Substitutions in an antibody Fv designed against a BRCT domain-containing protein

Target, a BRCT domain-containing protein from Ignavibacteria (possibly a single domain of it): MFSKIIKISLFLFFAASVTNFAQDKLGNDTVDNLVNKLKQKVLLNDTQVKEVTLILSKYSASEKDEVNNIEKKIKKLLDARQKIKFEIIKKDWLKEVIESLE

Starting Fv: VH: QVQLVQSGAEVKKPGSSVKVSCKASGGNYYDIAVSWVRQAPGQGLEWMGGIIPVLDIPNYAQKFQGRVTITADESTSTAYMELSSLRSEDTAVYYCARRLRRRGRREYTIIWGQGTMVTVSS VL: DIQMTQSPSTLSASVGDRVTITCRASQSISNKLAWYQQKPGKAPKLLIYKASNLASGVPSRFSGSGSGTEFTLTISSLQPDDFATYYCQQDDLSTGTFGGGTKVEIK

Here is the predicted structure of the unmutated complex.
Amino acid sequence: MFSKIIKISLFLFFAASVTNFAQDKLGNDTVDNLVNKLKQKVLLNDTQVKEVTLILSKYSASEKDEVNNIEKKIKKLLDARQKIKFEIIKKDWLKEVIESLE
Amino acid sequence: QVQLVQSGAEVKKPGSSVKVSCKASGGNYYDIAVSWVRQAPGQGLEWMGGIIPVLDIPNYAQKFQGRVTITADESTSTAYMELSSLRSEDTAVYYCARRLRRRGRREYTIIWGQGTMVTVSS
Amino acid sequence: DIQMTQSPSTLSASVGDRVTITCRASQSISNKLAWYQQKPGKAPKLLIYKASNLASGVPSRFSGSGSGTEFTLTISSLQPDDFATYYCQQDDLSTGTFGGGTKVEIK
Repeated sequence: MFSKIIKISLFLFFAASVTNFAQDKLGNDTVDNLVNKLKQKVLLNDTQVKEVTLILSKYSASEKDEVNNIEKKIKKLLDARQKIKFEIIKKDWLKEVIESLE
Repeated sequence: QVQLVQSGAEVKKPGSSVKVSCKASGGNYYDIAVSWVRQAPGQGLEWMGGIIPVLDIPNYAQKFQGRVTITADESTSTAYMELSSLRSEDTAVYYCARRLRRRGRREYTIIWGQGTMVTVSS
Repeated sequence: DIQMTQSPSTLSASVGDRVTITCRASQSISNKLAWYQQKPGKAPKLLIYKASNLASGVPSRFSGSGSGTEFTLTISSLQPDDFATYYCQQDDLSTGTFGGGTKVEIK
């Protein structure tokens, strides 16, 4: 039982390492650009900028629902006025997030 | 490997509507986008529109705006294109094409369905 | 919607020829251009994406170049399997306009 779990864990580690080496994440300059665009459109404060930066730095093409997860995590950070602004621009902004992996 | 299967051929009268389906099965990929493209007999490829399924964001070519509706059902991995107010010049093969990304990679591919012949005649 | 102008519309060539097909966009599309091959009765097949990236399983005799408004598909040495119609496409997540096509025929 434990030997099988260790083998499965080791296999998942090597598989994850290979896929991560294929650069399935957004670059730092790309993340900064996307965050700055969002900051300007919904008026993020400095704490929110840092939190959105962290969210996007972890974004990868590993799951098809990752963009919806980004949307949900961002909405949790926003106040009511910011949410209204986000709803207006989110289609274009989230499309840019997807396109930035291309 | 992912395979796309479209609904079968249809014969329609002018003024009616048609709804074509495109189901994806198999593989370790997910949809980035689904496009609908048609080809009239002896003619070139004509993009009608597409959808980003995870965002539920459709986009339509100006020529088809107001007549075409593109939707996706993620639970069944099926996309749909509905074209209304059919005319004889809408007689064509209708293709779905999907931009697919392999999990954990930036690399993507584009896979096409087999096509659906839609004939509009009285 | 932008216009994609493809030339020539028809091209006669022999096996072994170097074939060049051009595609011009009415405004800049950066590198968001794909090339497809289509044979009669078949769905199109992706050859090139992002202007210059060879799709998986496509022979290395195919290459793409260009950016902005002018793009080129090149077949370095035409093979019998390459007689087909070729299309360029503006390929981003918002639009997908095709060029008019280039039919490559046996001379």

The site comprised helices and loops rich in charged residues. In the starting complex, heavy-chain CDR2 and light-chain CDR3 lay against the target helix bearing K91, L94, K95, I98 and E99. Heavy-chain Y30 met the target loop spanning A61 to K64, while the arginine-rich heavy-chain CDR3 reached that loop, target Q23 and K25, and the target's last residue, E102.

Numbering is sequential along each chain, and residues without a heavy-chain or light-chain label belong to the target. All structures and effects on binding were computed, and none was tested experimentally. Each variant was made from, and compared with, the best design so far.

Light-chain L93G was predicted to destabilize the complex greatly and was discarded. This CDR3 leucine had rested against K95, I98 and E99, and without it no reliable binding arrangement emerged. Glycine offers no side chain and loosens the backbone, so the result suggested that this helical surface needed a substantial side chain to cover it.

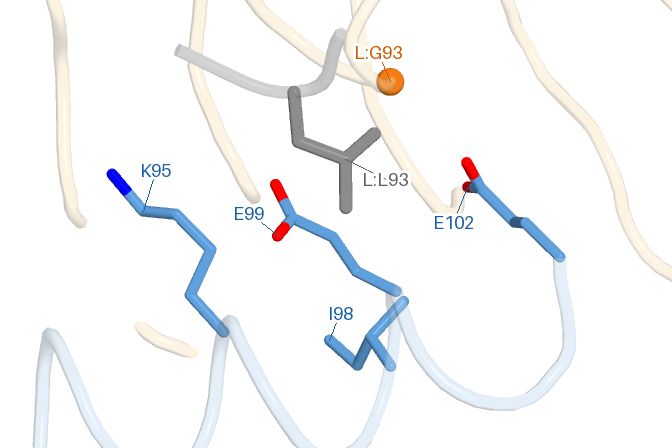
Light-chain L93G overlaid on the earlier design's pose near target K95, I98, E99 and E102, with the old side chain in gray, the new residue in orange and target residues in blue. Dashes in these pictures mark polar contacts in a single prediction; a bond that most other predictions lack is treated as absent in the text.

Heavy-chain D31T was predicted to stabilize the complex and was carried forward. Neither residue at this CDR1 position touched the target consistently. Elsewhere, heavy-chain R106 gained contacts with D24 and L101 and a hydrogen bond to the S100 backbone, while light-chain K50 lost its packing against E102. The benefit was probably indirect, perhaps from removing a negative charge that opposed the site's acidic residues.

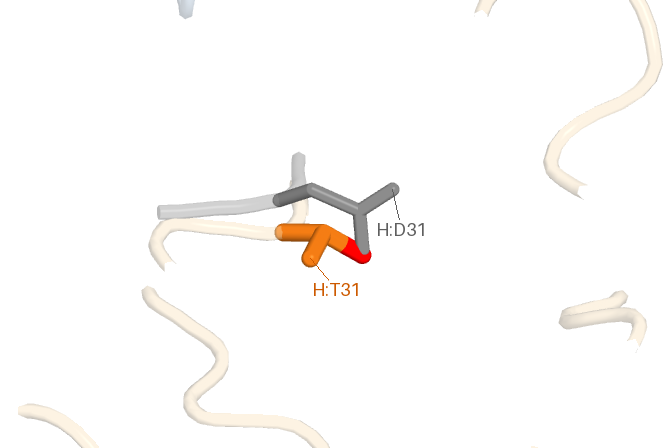
Heavy-chain D31T, with no target residue near enough to be shown.

Heavy-chain I57P, in CDR2, was predicted to destabilize the complex and was not kept. The isoleucine's packing against K91 gave way to a backbone hydrogen bond, and heavy-chain N59 also bonded to K91, while heavy-chain Y30 lost its packing against A61. The new polar contacts apparently did not compensate for the lost nonpolar ones.

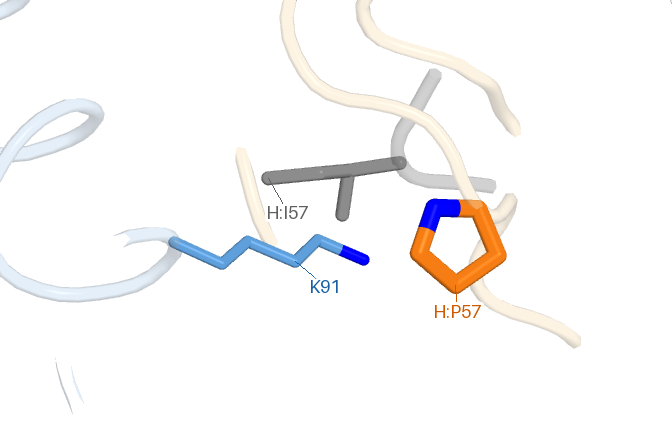
Heavy-chain I57P beside target K91.

A large destabilization was predicted for heavy-chain R99H, which was rejected. The CDR3 arginine had lain against E102 and formed a salt bridge with it, whereas the variant could not be placed on the target with confidence. Histidine is shorter and mostly uncharged at neutral pH, and probably could not sustain that pairing.

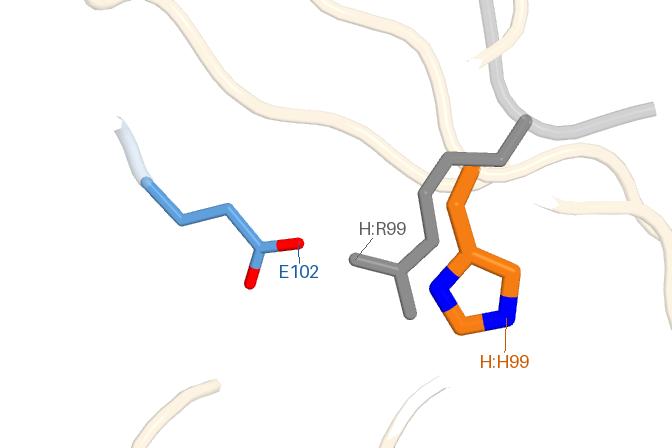
Heavy-chain R99H beside target E102.

Heavy-chain Y30Q was predicted to destabilize the complex, so tyrosine stayed. It had packed against A61, E63 and K64 and hydrogen-bonded to the A61 backbone, but glutamine only grazed D65. Heavy-chain R101 also lost its contact with A61, and heavy-chain R103 its salt bridge to E63. The broad aromatic ring may have helped hold this target loop against the Fv.

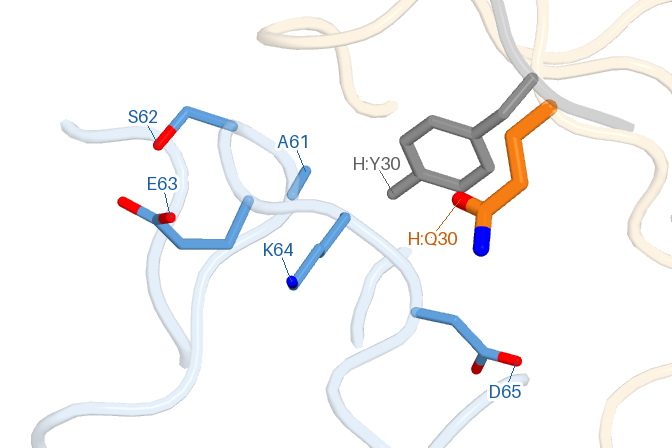
Heavy-chain Y30Q with target residues A61 to D65.

Heavy-chain D56Y left the predicted stability essentially unchanged and was not adopted. The CDR2 aspartate had made only marginal contact with K91, and tyrosine found no lasting partner. Heavy-chain I57 and N59 gained contacts with K95 while heavy-chain L55 lost its contact with I98, changes that may have offset each other.

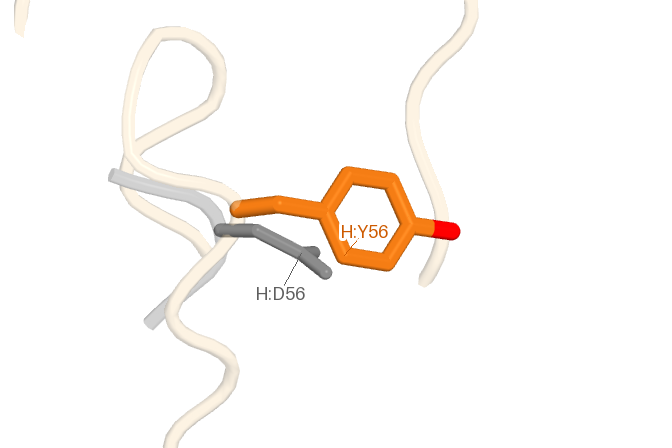
Heavy-chain D56Y, with no target residue in drawing range.

Heavy-chain R99Y was predicted to destabilize the complex severely and was dropped. No dependable model of the bound state was obtained once the arginine paired with E102 was replaced. Tyrosine is large and can donate a hydrogen bond, which suggested that those properties alone were insufficient opposite this glutamate.

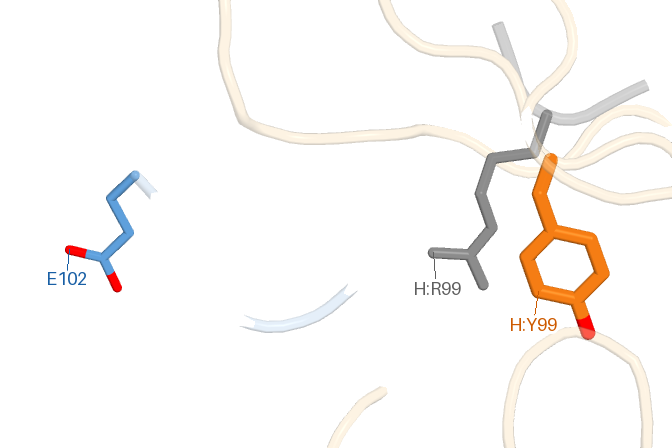
Heavy-chain R99Y beside target E102.

The CDR3 substitution heavy-chain R106P was predicted to destabilize the complex and was set aside. Arginine had packed against Q23, D24 and L101 and hydrogen-bonded to the backbones of K25, S100 and L101. Proline retained only the Q23 contact, the Fv shifted, and heavy-chain G104 lost its bond to A61, although heavy-chain R101 gained one there. Proline presumably lacked the reach and hydrogen-bond donors to bridge the two target segments.

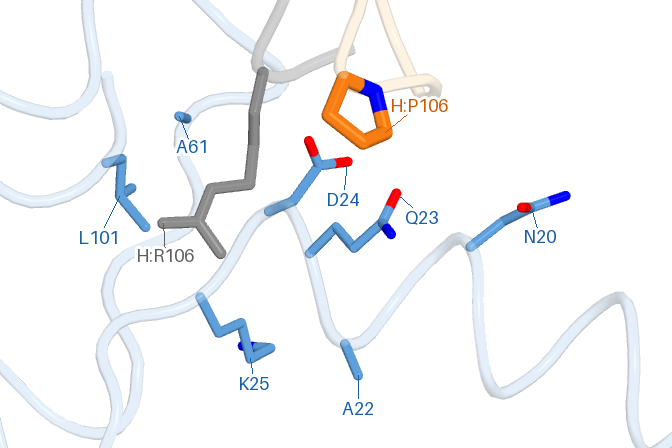
Heavy-chain R106P with target residues including Q23, D24, K25 and L101.

With heavy-chain L55F, the complex was predicted to be strongly destabilized, and leucine was retained. The CDR2 leucine had packed against L94 and I98, and phenylalanine touched both of these as well as V67. The contacts therefore did not explain the loss, though the larger, rigid ring may have fitted this hydrophobic patch poorly.

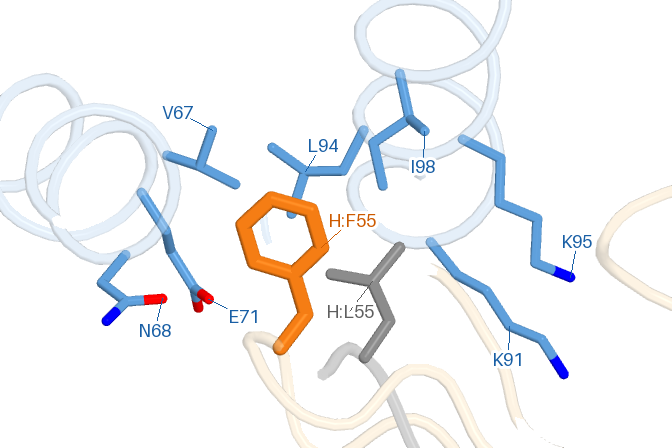
Heavy-chain L55F with target residues including V67, L94 and I98.

Heavy-chain R99Q was predicted to destabilize the complex greatly and was not kept. Glutamine made no persistent target contact, so the packing and salt bridge with E102 disappeared, as did the hydrogen bond from light-chain S94 to K95. Together with the histidine and tyrosine variants, this pointed to a need for a long, positively charged side chain.

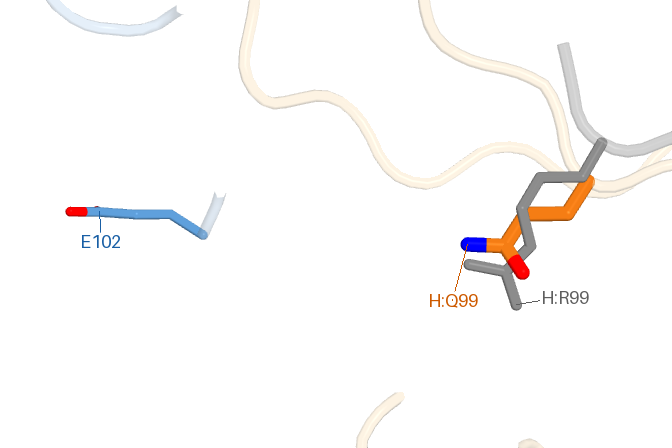
Heavy-chain R99Q beside target E102.

Heavy-chain E107G was predicted to stabilize the complex, making heavy-chain D31T+E107G the best design so far. The CDR3 glutamate had no consistent target partner, whereas glycine formed a backbone-to-backbone hydrogen bond with L101, and light-chain K50 regained its packing against E102. Glycine may have let the loop approach more closely while also removing a negative charge near the target's acidic end.

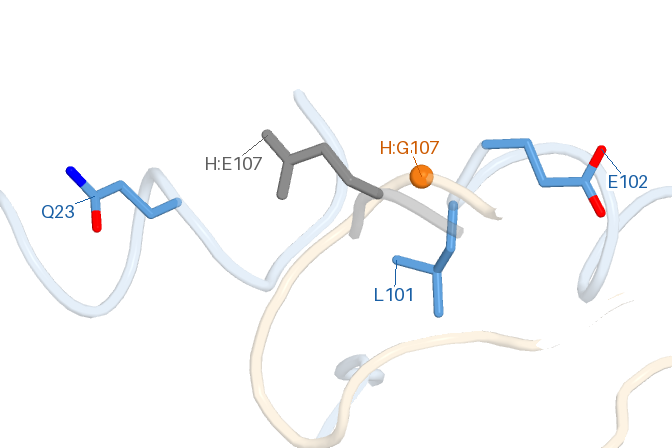
Heavy-chain E107G with target Q23, L101 and E102.

For heavy-chain R103P, the prediction was a destabilized complex, and the variant was discarded. The CDR3 arginine had contacted S62 and formed a salt bridge with E63. Proline merely brushed A61 and S62, and heavy-chain Y30 no longer packed against A61. Loss of the charge pair was a likely cause, although a stiffer loop could have contributed.

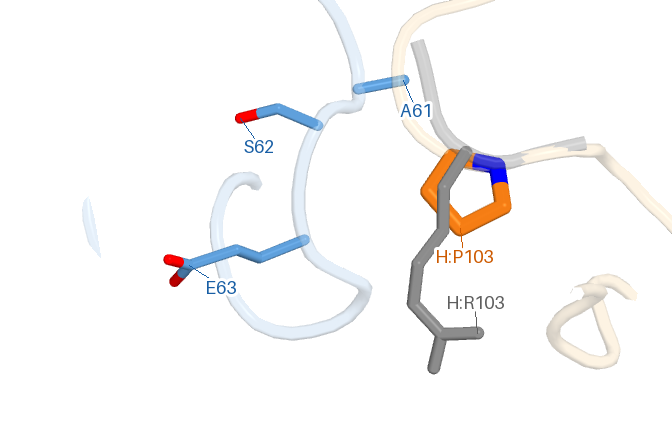
Heavy-chain R103P with target A61, S62 and E63.

Heavy-chain P58I was predicted to stabilize the complex and joined the two retained substitutions. Neither proline nor isoleucine engaged the target steadily, but heavy-chain L55 gained packing against V67 and the heavy-chain D56 backbone gained a hydrogen bond to K91. Releasing the proline's constraint may have allowed CDR2 to settle against the target helices.

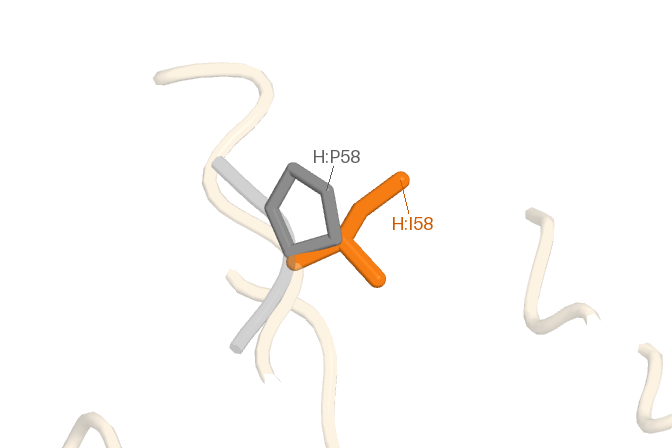
Heavy-chain P58I, with no target residue close enough to appear.

Light-chain L93Y was predicted to have little effect on stability, and leucine remained. Tyrosine preserved the packing against K95, I98 and E99, extended it to E102, and hydrogen-bonded to E102 and the E99 backbone. However, heavy-chain L55 lost contact with V67 and light-chain S94 lost its bond to K95. The position thus appeared to accept either bulky residue, with the gains and losses roughly balanced.

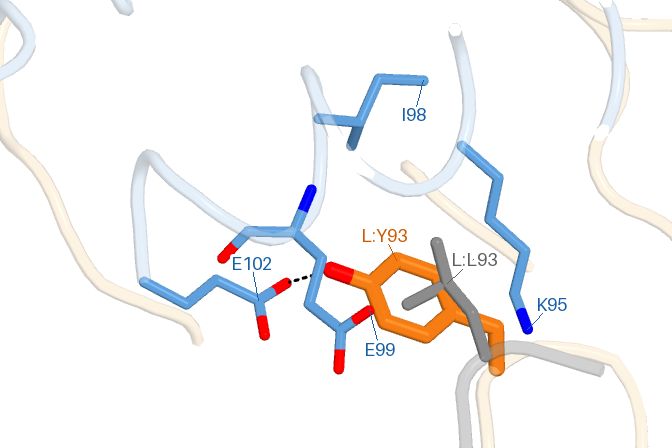
Light-chain L93Y with target K95, I98, E99 and E102.

Heavy-chain G107Y was predicted to destabilize the complex and was rejected. The glycine's backbone bond to L101 was replaced by a glancing contact with Q23. Heavy-chain R105 gained a salt bridge to D24, and heavy-chain R106 exchanged a hydrogen bond to Q23 for one to L101, but heavy-chain R103 lost contact with S62 and light-chain S94 with K95. Since glycine outperformed both glutamate and tyrosine, small size or backbone flexibility probably mattered here.

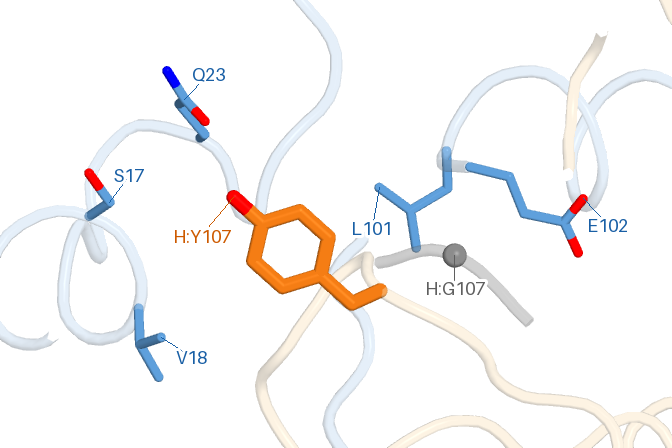
Heavy-chain G107Y with target residues including Q23, L101 and E102.

Destabilization was predicted for heavy-chain R101K, which was not carried forward. The CDR3 arginine had packed against A61 and L101, hydrogen-bonded to the I98 backbone and formed a salt bridge with E102. Lysine made only a hydrogen bond to the L101 backbone. Positive charge alone seemed inadequate, plausibly because arginine's flat guanidinium group can engage several partners at once.

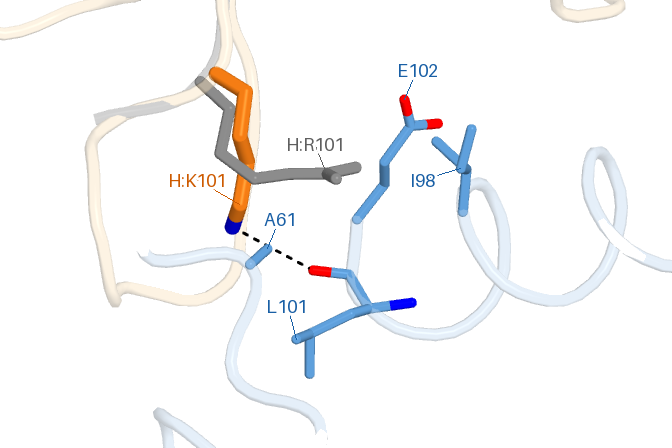
Heavy-chain R101K with target A61, I98, L101 and E102.

Heavy-chain G104T was predicted to destabilize the complex, so glycine was kept. Its backbone-to-backbone hydrogen bond with A61 was lost, and threonine only skimmed D24. Heavy-chain V54 also lost a bond to N68, and heavy-chain R103 and R106 lost packing against S62 and D24, respectively. A branched side chain may have disfavored the CDR3 turn that glycine permitted.

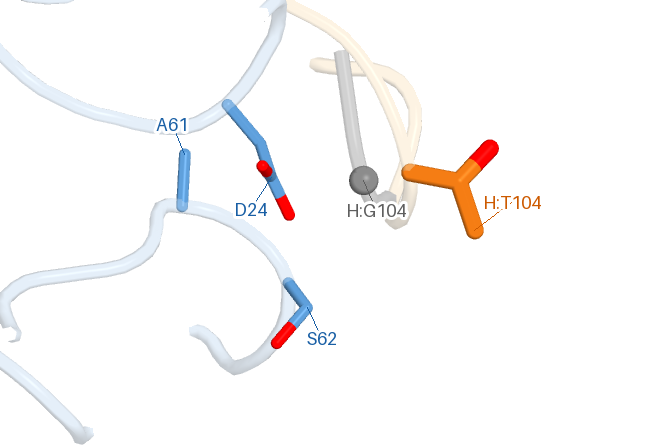
Heavy-chain G104T with target D24, A61 and S62.

The best design overall was heavy-chain D31T+P58I+E107G. Its complex was predicted to be far more stable than the starting one, and its interface was modeled with confidence.

Final Fv: VH: QVQLVQSGAEVKKPGSSVKVSCKASGGNYYTIAVSWVRQAPGQGLEWMGGIIPVLDIINYAQKFQGRVTITADESTSTAYMELSSLRSEDTAVYYCARRLRRRGRRGYTIIWGQGTMVTVSS VL: DIQMTQSPSTLSASVGDRVTITCRASQSISNKLAWYQQKPGKAPKLLIYKASNLASGVPSRFSGSGSGTEFTLTISSLQPDDFATYYCQQDDLSTGTFGGGTKVEIK

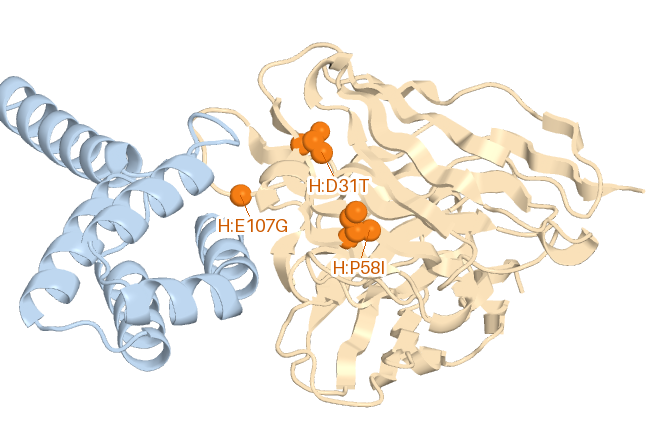
The whole final complex, with the target in pale blue, the Fv in pale orange and the side chains that differ from the start as orange spheres.

Overall, the predictions favored arginines in heavy-chain CDR3 facing the target's acidic side chains and accessible backbone. Heavy-chain R99, paired with E102, was the most sensitive of those tested. Heavy-chain R101 also engaged E102, heavy-chain R103 paired with E63, and heavy-chain R106 linked the segments around Q23 and L101. For packing, they favored tyrosine at heavy-chain 30 against the A61 to K64 loop, leucine at heavy-chain 55 on V67, L94 and I98, and leucine or tyrosine at light-chain 93 over K95, I98 and E99.

The predictions also favored glycine at heavy-chain 104 and 107, where the backbone itself bonded to the target, and threonine at heavy-chain 31 and isoleucine at heavy-chain 58, which appeared to help indirectly. They argued against replacing the contacting arginines, even with lysine at heavy-chain 101, and against proline at heavy-chain 57, 58, 103 or 106, phenylalanine at heavy-chain 55 and glycine at light-chain 93.